Mutations in a minibinder against a Geobacteraceae CbrC family protein

The starting design is a 64-residue minibinder that lays two helices against its target, a CbrC family protein from Geobacteraceae (the sequence may represent one domain).

Target sequence: MVTFKYFDDPMKFSYLTEGEVACSICGSVEVCFDGGGFYGDRKIEAICPNCLKEGKLIDLEISTNEVTVPDLAEQLGSKELAQELTVIIEHCTPPLPTWQDKEWPFKDGDFCKFIKIASQSDFSNPEELFDAIDESLRFDHSATAFWEMLPEAEITCIEDGNYDTSFYLFMAGRNKIVTWDCN

Starting binder sequence: RKERIEQDYRKAKAEMRDRTEELRDELWDNPGLSPEEKARIKQQIKDLFLLMILTFLDYVELMA

This is the structural model for those sequences.
């Protein structure tokens, strides 16, 4: 099983081909990541998990996600580490299942690990959800308001999360970080 | 009455999605764009994303 540092379960929560198809890079017939939403001038139909992790998109200048952290090298204390992590997020990590953009959250010296599309089952109470929501996404709404927006039933795959809004659970170490957007 | 609110919301959302797609196509299908032109288009997309969120929050309040 191919694993990714910043994406916990891409087989459930990223964009996959319908069934097994030939990887556009190596020709292996397997369930691949769908290339339709990738960024870049070149287009590919599909990439298998191993080719994605190996960085086969780098030379094609195709990105799956975006790094938008200002002065990342300064925050990390290393230009080399900033370049390495940027390559991993933008070229070697499955795309986020977000409705809008695919900007990867950065907290406490590292990128957060994407876990799942969230539901009320992922939190003990509305205050836990509210405390996890990024401050820039709170828009003067209360913990109760966000709780009512969050689906009650567990979301177990990207197809189950077909709601007007989706909440995205990341981990920064032991801390829950939540972003959200709307369709 | 709530049906009209939902229809107005769905229409507004569709228009913003269509505009966002147009901007994405302009950004990613035109390799000759300058860095300044790309930044401007990216900002327009971000502005639309914020507008969609605010429109959704208004819709939720009206339907409450």

The binder's second helix supplies the nonpolar contacts, with Leu50, Ile53, Leu54, Phe56 and Leu57 covering a target patch that includes Phe139, His141, Met149 and Trp180. Nearby, binder Phe49 rests on target Gln100 and Asp101, and binder Lys46 pairs with target Glu103. On the first helix, Arg10 and Lys13 form salt bridges to target Asp164. All structures and binding effects described here are computational estimates and have yet to be confirmed by experiment. Mutations always refer to the binder.

1. R24F+M52Q+L57F greatly reduces predicted binding relative to the starting design. Binder Arg24 and Met52 only graze the target beforehand, whereas Leu57 sits against target Phe139, His141, Met149 and Trp180. The variant has no reliable modelled position, so the loss cannot be traced to one mutation.

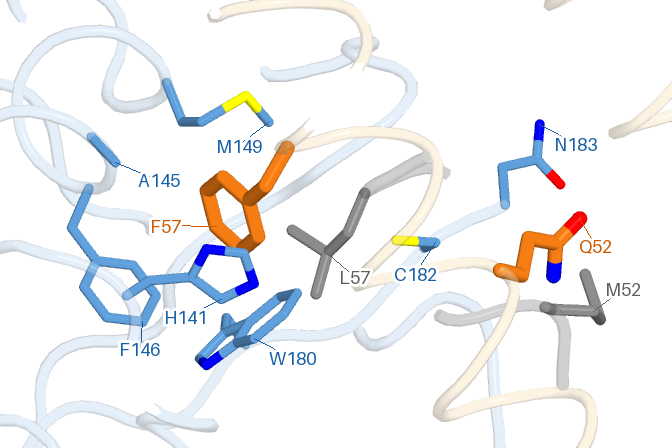
L57F and M52Q near target His141, Met149, Trp180 and Cys182, with old side chains in gray, new ones in orange and target residues in blue. Dashes in these pictures mark polar contacts in a single prediction; a bond that most other predictions lack is treated as absent in the text.

2. F49Q is inferior to the starting design by the score. Glutamine keeps the contacts of this second-helix position with target Gln100 and Asp101 and adds a hydrogen bond to Asp101, which also gains a salt bridge from binder Arg24. These gains leave the decline unexplained.

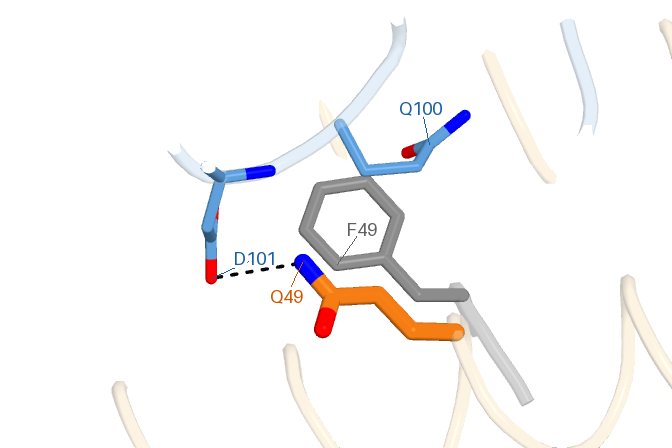
F49Q beside target Gln100 and Asp101.

3. With D29N, predicted binding is essentially unchanged. Asp29, on the binder's first helix, has no lasting target contact, and asparagine merely brushes target Lys43, so the charge here appears to matter little.

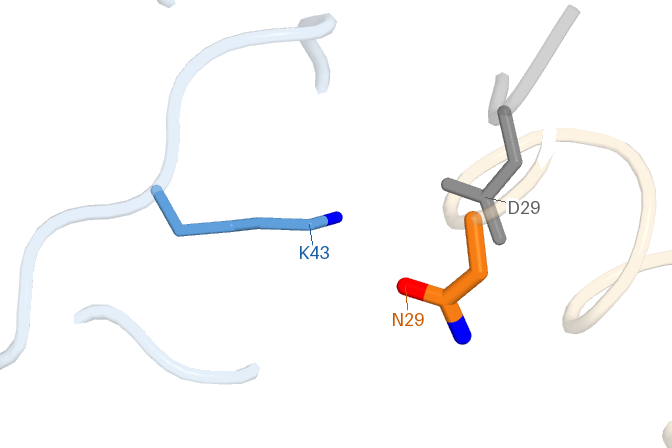
D29N near target Lys43.

4. W28R+I53K+V60R gives much stronger predicted binding and becomes the best design so far. Binder Arg28 rests on target Gly40, which tryptophan only grazed, and Arg60 reaches target Met149, where valine had no steady partner. Lys53 retains isoleucine's contacts with target Phe139 and Trp180, adds Leu137 and forms a salt bridge to Asp101. Lysine plausibly suits this boundary because its carbon chain can cover nonpolar groups while its tip meets an acid. The binder also shifts, bringing Arg24 to target Tyr39 and Glu66 and parting Lys13 from target Asp164. No single mutation can be credited from this variant.

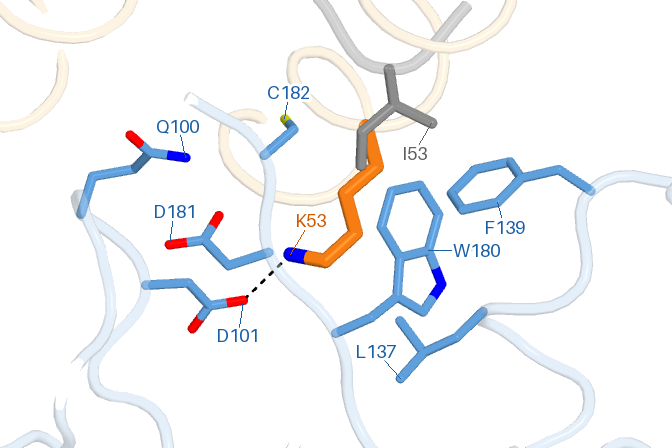
I53K among target Asp101, Leu137, Phe139 and Trp180.

5. Predicted binding is far weaker with Y9A than in the best design so far. Alanine cannot make the hydrogen bond from this first-helix tyrosine to the backbone of target Asn183. Binder Arg24 also loses target Tyr39 and Glu66, despite new contacts at binder Lys53 and Leu57, suggesting that Tyr9 helps seat the whole helix.

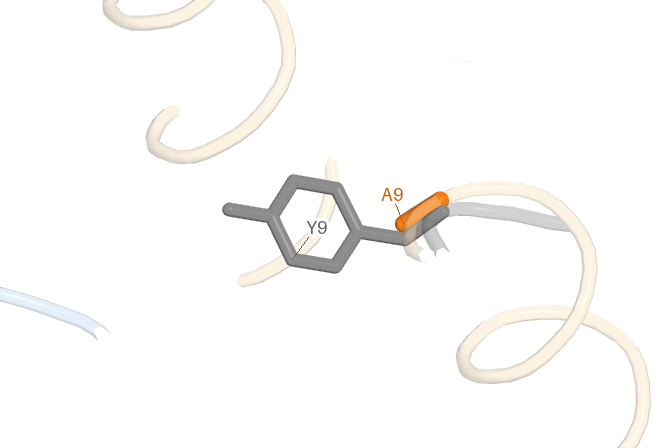
Y9A, with the old binder laid onto the new pose and no target residue close enough to draw.

6. R17N+F56H+R60T reduces predicted binding. Binder position 17 loses its hydrogen bond to target Gln100, and Thr60 scarcely reaches target Met149. His56 hydrogen-bonds to target Thr165 and still touches Cys182, but gives up phenylalanine's packing on Asp164 and Trp180. The binder shifts, and its Arg24 leaves target Tyr39 and Glu66. Any of these losses could contribute.

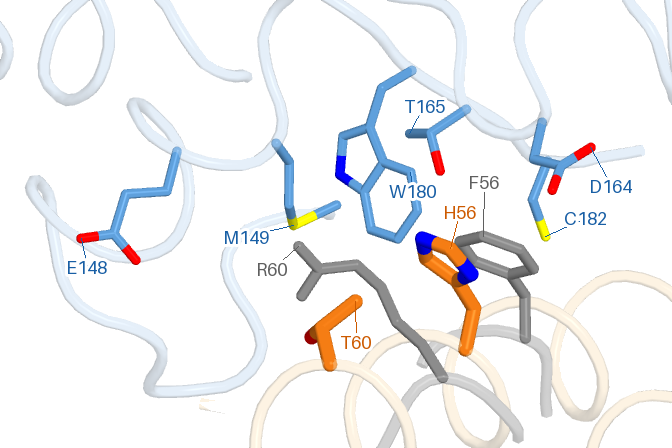
F56H and R60T near target Met149, Thr165, Trp180 and Cys182.

7. R10E+M52L+L57K is inferior by the score. Binder Glu10 lacks arginine's hydrogen bond to the backbone of target Asn183, and position 52 trades target Gln100 for Cys182. Lys57 touches target His141 and bonds to the Phe139 backbone, but abandons Met149 and Trp180. A charge in this nonpolar patch is a plausible cost, though it is not tested alone.

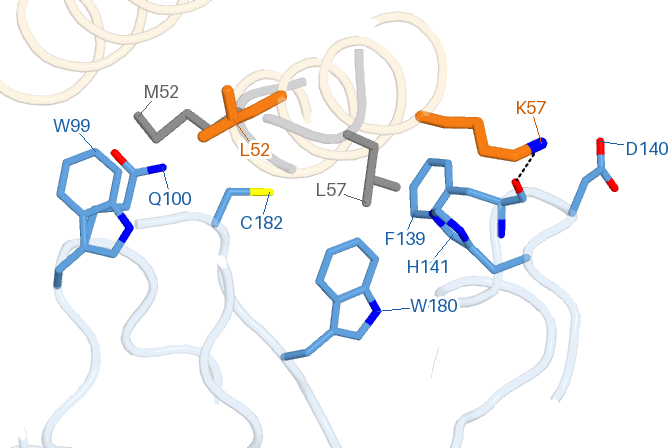
L57K and M52L near target Gln100, Phe139, His141, Trp180 and Cys182.

8. R10Q leaves predicted binding about the same, and the best design so far is retained. The hydrogen bond from binder Arg10 to the backbone of target Asn183 disappears without replacement. It therefore seems dispensable, and its loss alone is unlikely to explain variant 7.

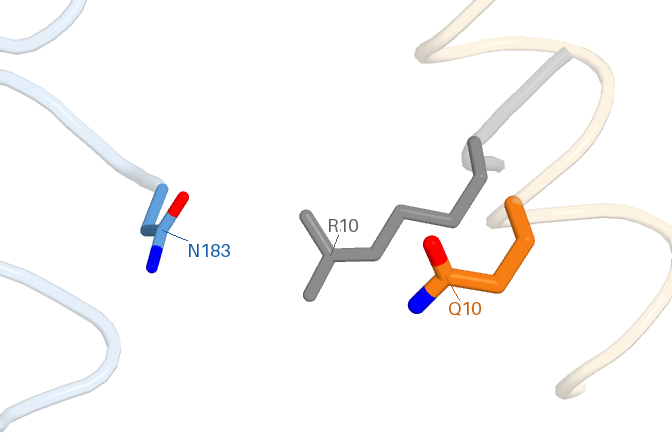
R10Q near target Asn183.

9. R28K weakens predicted binding. Lysine keeps the positive charge on the first helix but loses arginine's contact with target Gly40, while binder Lys46 stops packing against target Glu103. Arginine's longer reach and flat end group may suit this target loop better.

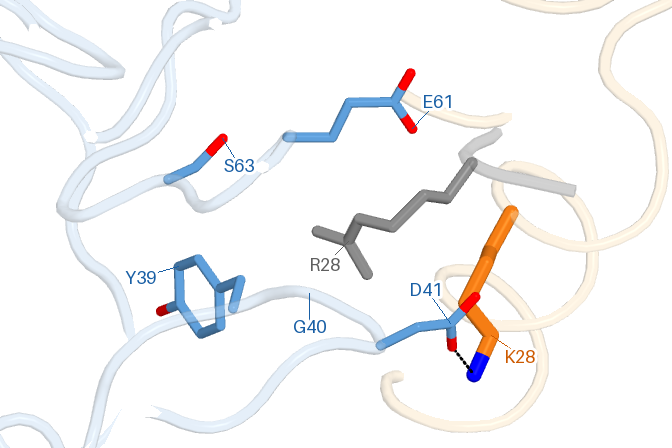
R28K near target Tyr39, Gly40 and Asp41.

10. Predicted binding is also reduced by R24Q. Binder Arg24 hydrogen-bonds to target Tyr39 and the Gln100 backbone and forms a salt bridge with Glu66; the shorter, neutral glutamine does none of this. The bridge from binder Lys53 to target Asp101 is lost too, suggesting that Arg24 steadies the interface beyond its own contacts.

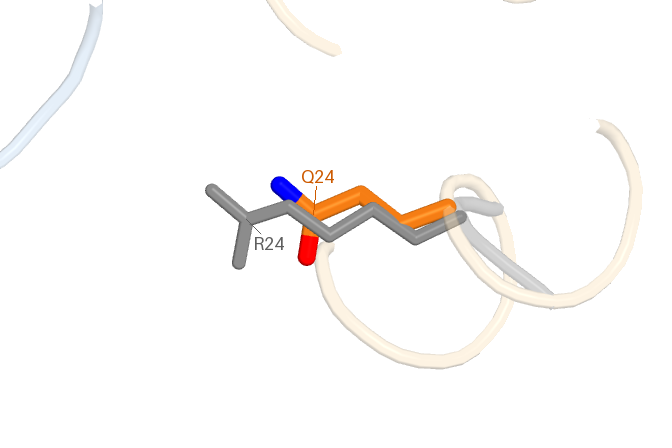
R24Q, with the old binder laid onto the new pose and no target residue close enough to draw.

11. L57F improves predicted binding and is carried forward. Phenylalanine keeps leucine's contacts with target Phe139, His141, Met149 and Trp180 and extends to Phe146, although binder Arg28 leaves target Gly40. The larger ring probably fills this aromatic patch more completely. The loss in variant 1 may thus reflect the accompanying mutations or the different background.

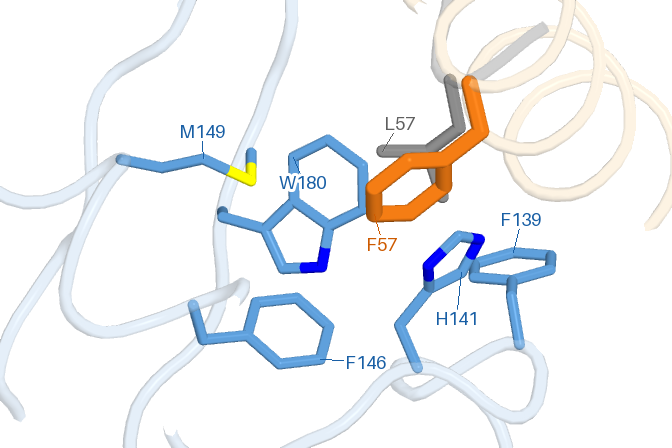
L57F among target Phe139, His141, Phe146, Met149 and Trp180.

12. I45V is inferior by the score to the new best design so far. Both side chains only graze target Glu66 from the second helix, and binder Arg28 regains target Gly40. The contacts offer no explanation for the decline.

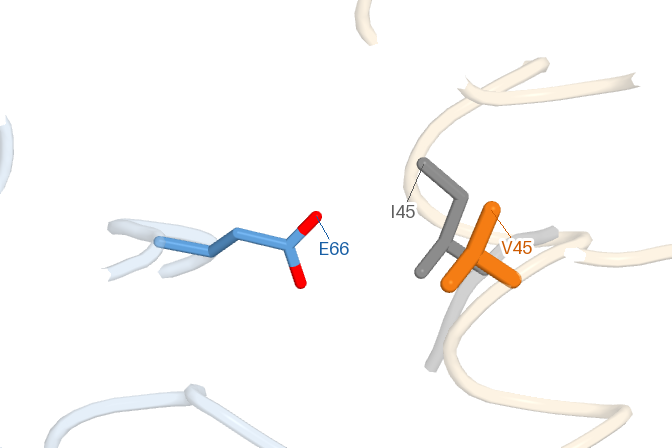
I45V near target Glu66.

13. K42S+F49D+F57V makes predicted binding much weaker. No dependable pose emerges, so the causes are uncertain. The mutations remove binder Lys42, which paired with target Glu90 and bonded to the Val67 backbone, put an acid at a position facing target Asp101 and Glu103, and shrink the side chain in the aromatic patch.

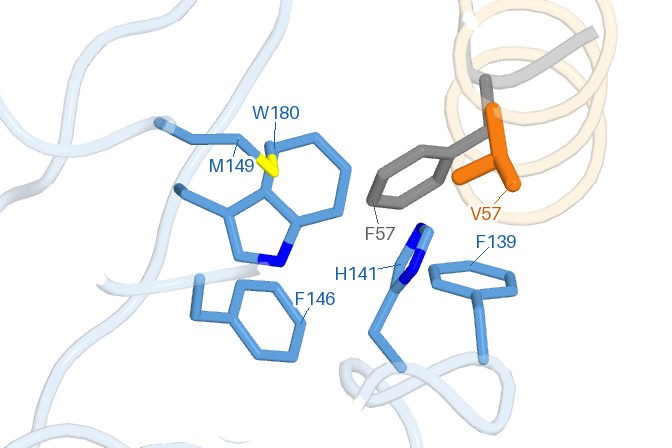
F57V with target Phe139, His141, Phe146, Met149 and Trp180.

14. F49Q is superior by the score on this background and becomes the best design so far. Glutamine stays against target Gln100 and Asp101 but drops phenylalanine's contact with Glu103, and binder Arg28 returns to target Gly40. The same mutation lowered predicted binding in variant 2, so polarity alone cannot be the reason. Its value may depend on the intervening changes, such as Lys53 now pairing with target Asp101.

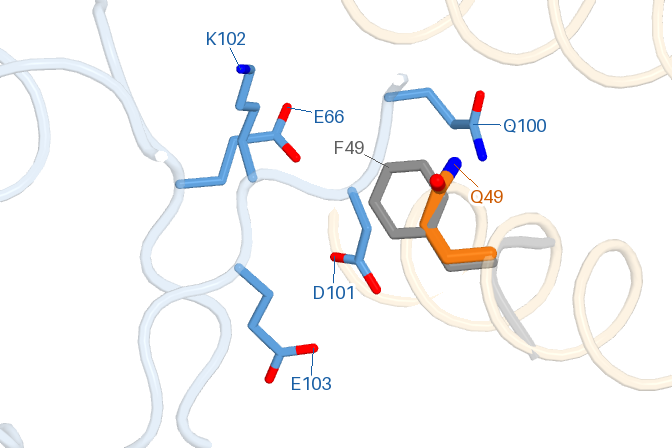
F49Q beside target Gln100, Asp101 and Glu103.

15. With F57T, predicted binding is greatly reduced. Threonine touches target Phe139 and hydrogen-bonds to His141, but loses Phe146, Met149 and Trp180. Binder Tyr9, Arg10 and Lys13 also lose hydrogen bonds to the backbone at the target's C-terminal end. A small polar group seems a poor substitute for nonpolar bulk here.

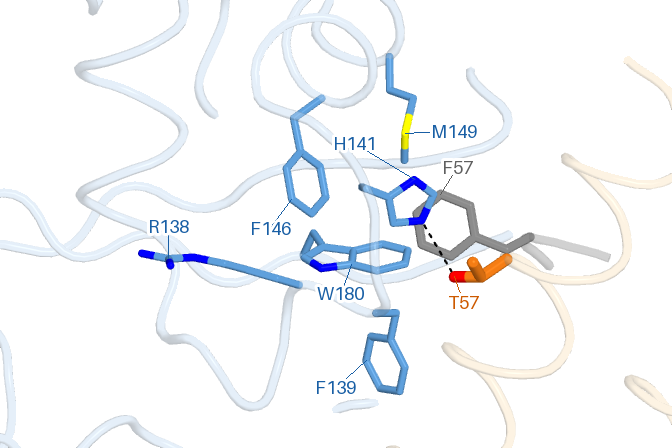
F57T among target Phe139, His141, Phe146, Met149 and Trp180.

16. R17H+K53I+L54I is far inferior by the score. The mutations replace the arginine bonded to target Gln100, remove the charge paired with target Asp101 and alter the side chain resting on target Phe139. The binder cannot be placed with confidence, and the three effects cannot be separated.

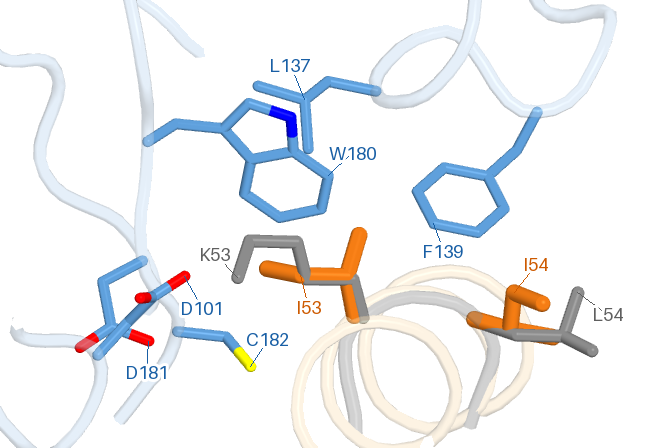
K53I and L54I near target Asp101, Leu137, Phe139 and Trp180, with the variant laid onto the earlier design's pose.

17. R60V, a return to the starting residue, gives far weaker predicted binding. Binder Arg60 by now both lies along target Met149 and forms a salt bridge with Glu148, whereas valine only skims Met149. The binder shifts, and Tyr9, Arg10 and Lys13 lose bonds to the target's C-terminal backbone, though polar contacts form elsewhere. This supports a substantial role for Arg60 among the mutations from variant 4.

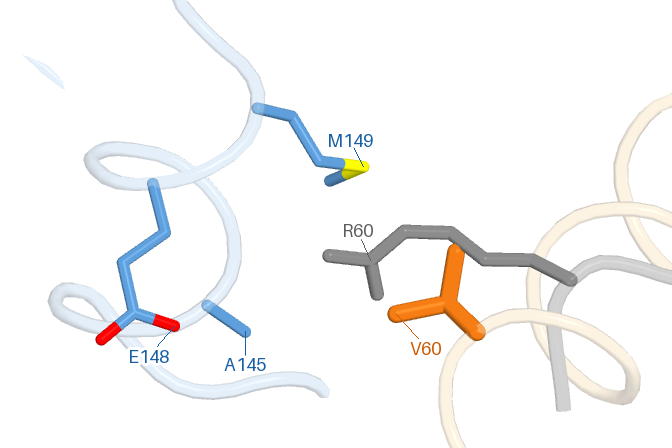
R60V near target Ala145, Glu148 and Met149.

18. Predicted binding falls sharply with R10S+R24K+F56Y. Neither binder Ser10 nor Lys24 holds a steady target contact, so the network with target Tyr39, Glu66 and Gln100 is lost despite lysine's charge. Tyr56 keeps target Asp164 and Thr165 but leaves Trp180 and Cys182. Variants 8 and 10 point to position 24 more than position 10, while the share of F56Y is unresolved.

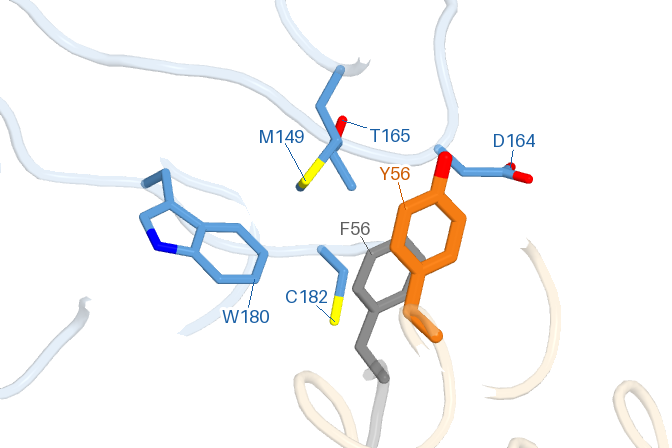
F56Y near target Asp164, Thr165, Trp180 and Cys182.

The best design overall is variant 14, which carries W28R+F49Q+I53K+L57F+V60R. Its interface is modelled with confidence, and its predicted binding is much stronger than that of the starting design.

Final binder sequence: RKERIEQDYRKAKAEMRDRTEELRDELRDNPGLSPEEKARIKQQIKDLQLLMKLTFFDYRELMA

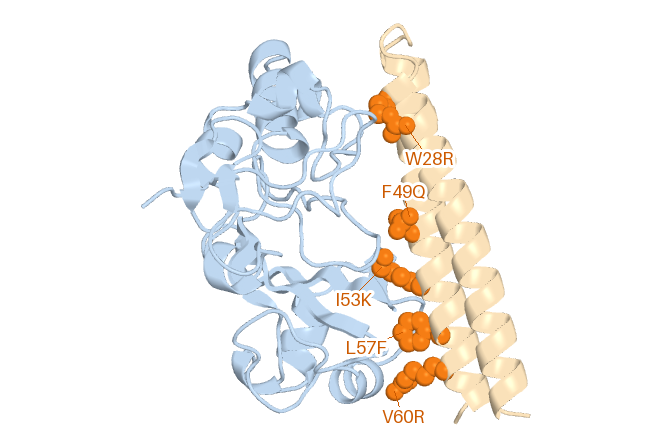
The final complex, with the target in pale blue, the binder in pale orange and side chains that differ from the start as orange spheres.

For this target, the predictions favor a nonpolar center bordered by long, positively charged side chains. At the center, binder position 57 does best with phenylalanine against target Phe139, His141, Phe146, Met149 and Trp180, flanked by Leu50, Leu54 and Phe56. At the border, arginine is favored at binder position 24 for target Tyr39 and Glu66, at 28 for Gly40 and Asp41, and at 60 for Glu148 and Met149. Binder Lys42, Lys46 and Lys53 meet target Glu90, Glu103 and Asp101, respectively, although none is tested alone. Tyrosine is favored at binder position 9, where it reaches the backbone of target Asn183, and glutamine at 49 is favored only in the later background.

The predictions argue against small or polar side chains at binder position 57, against shortening Tyr9, Arg24, Ile45 or Arg60, and against assuming that lysine can stand in for arginine. Replacements for Phe56 also fare poorly, though only in combinations. Positions 10 and 29 tolerate a neutral amide with little predicted effect.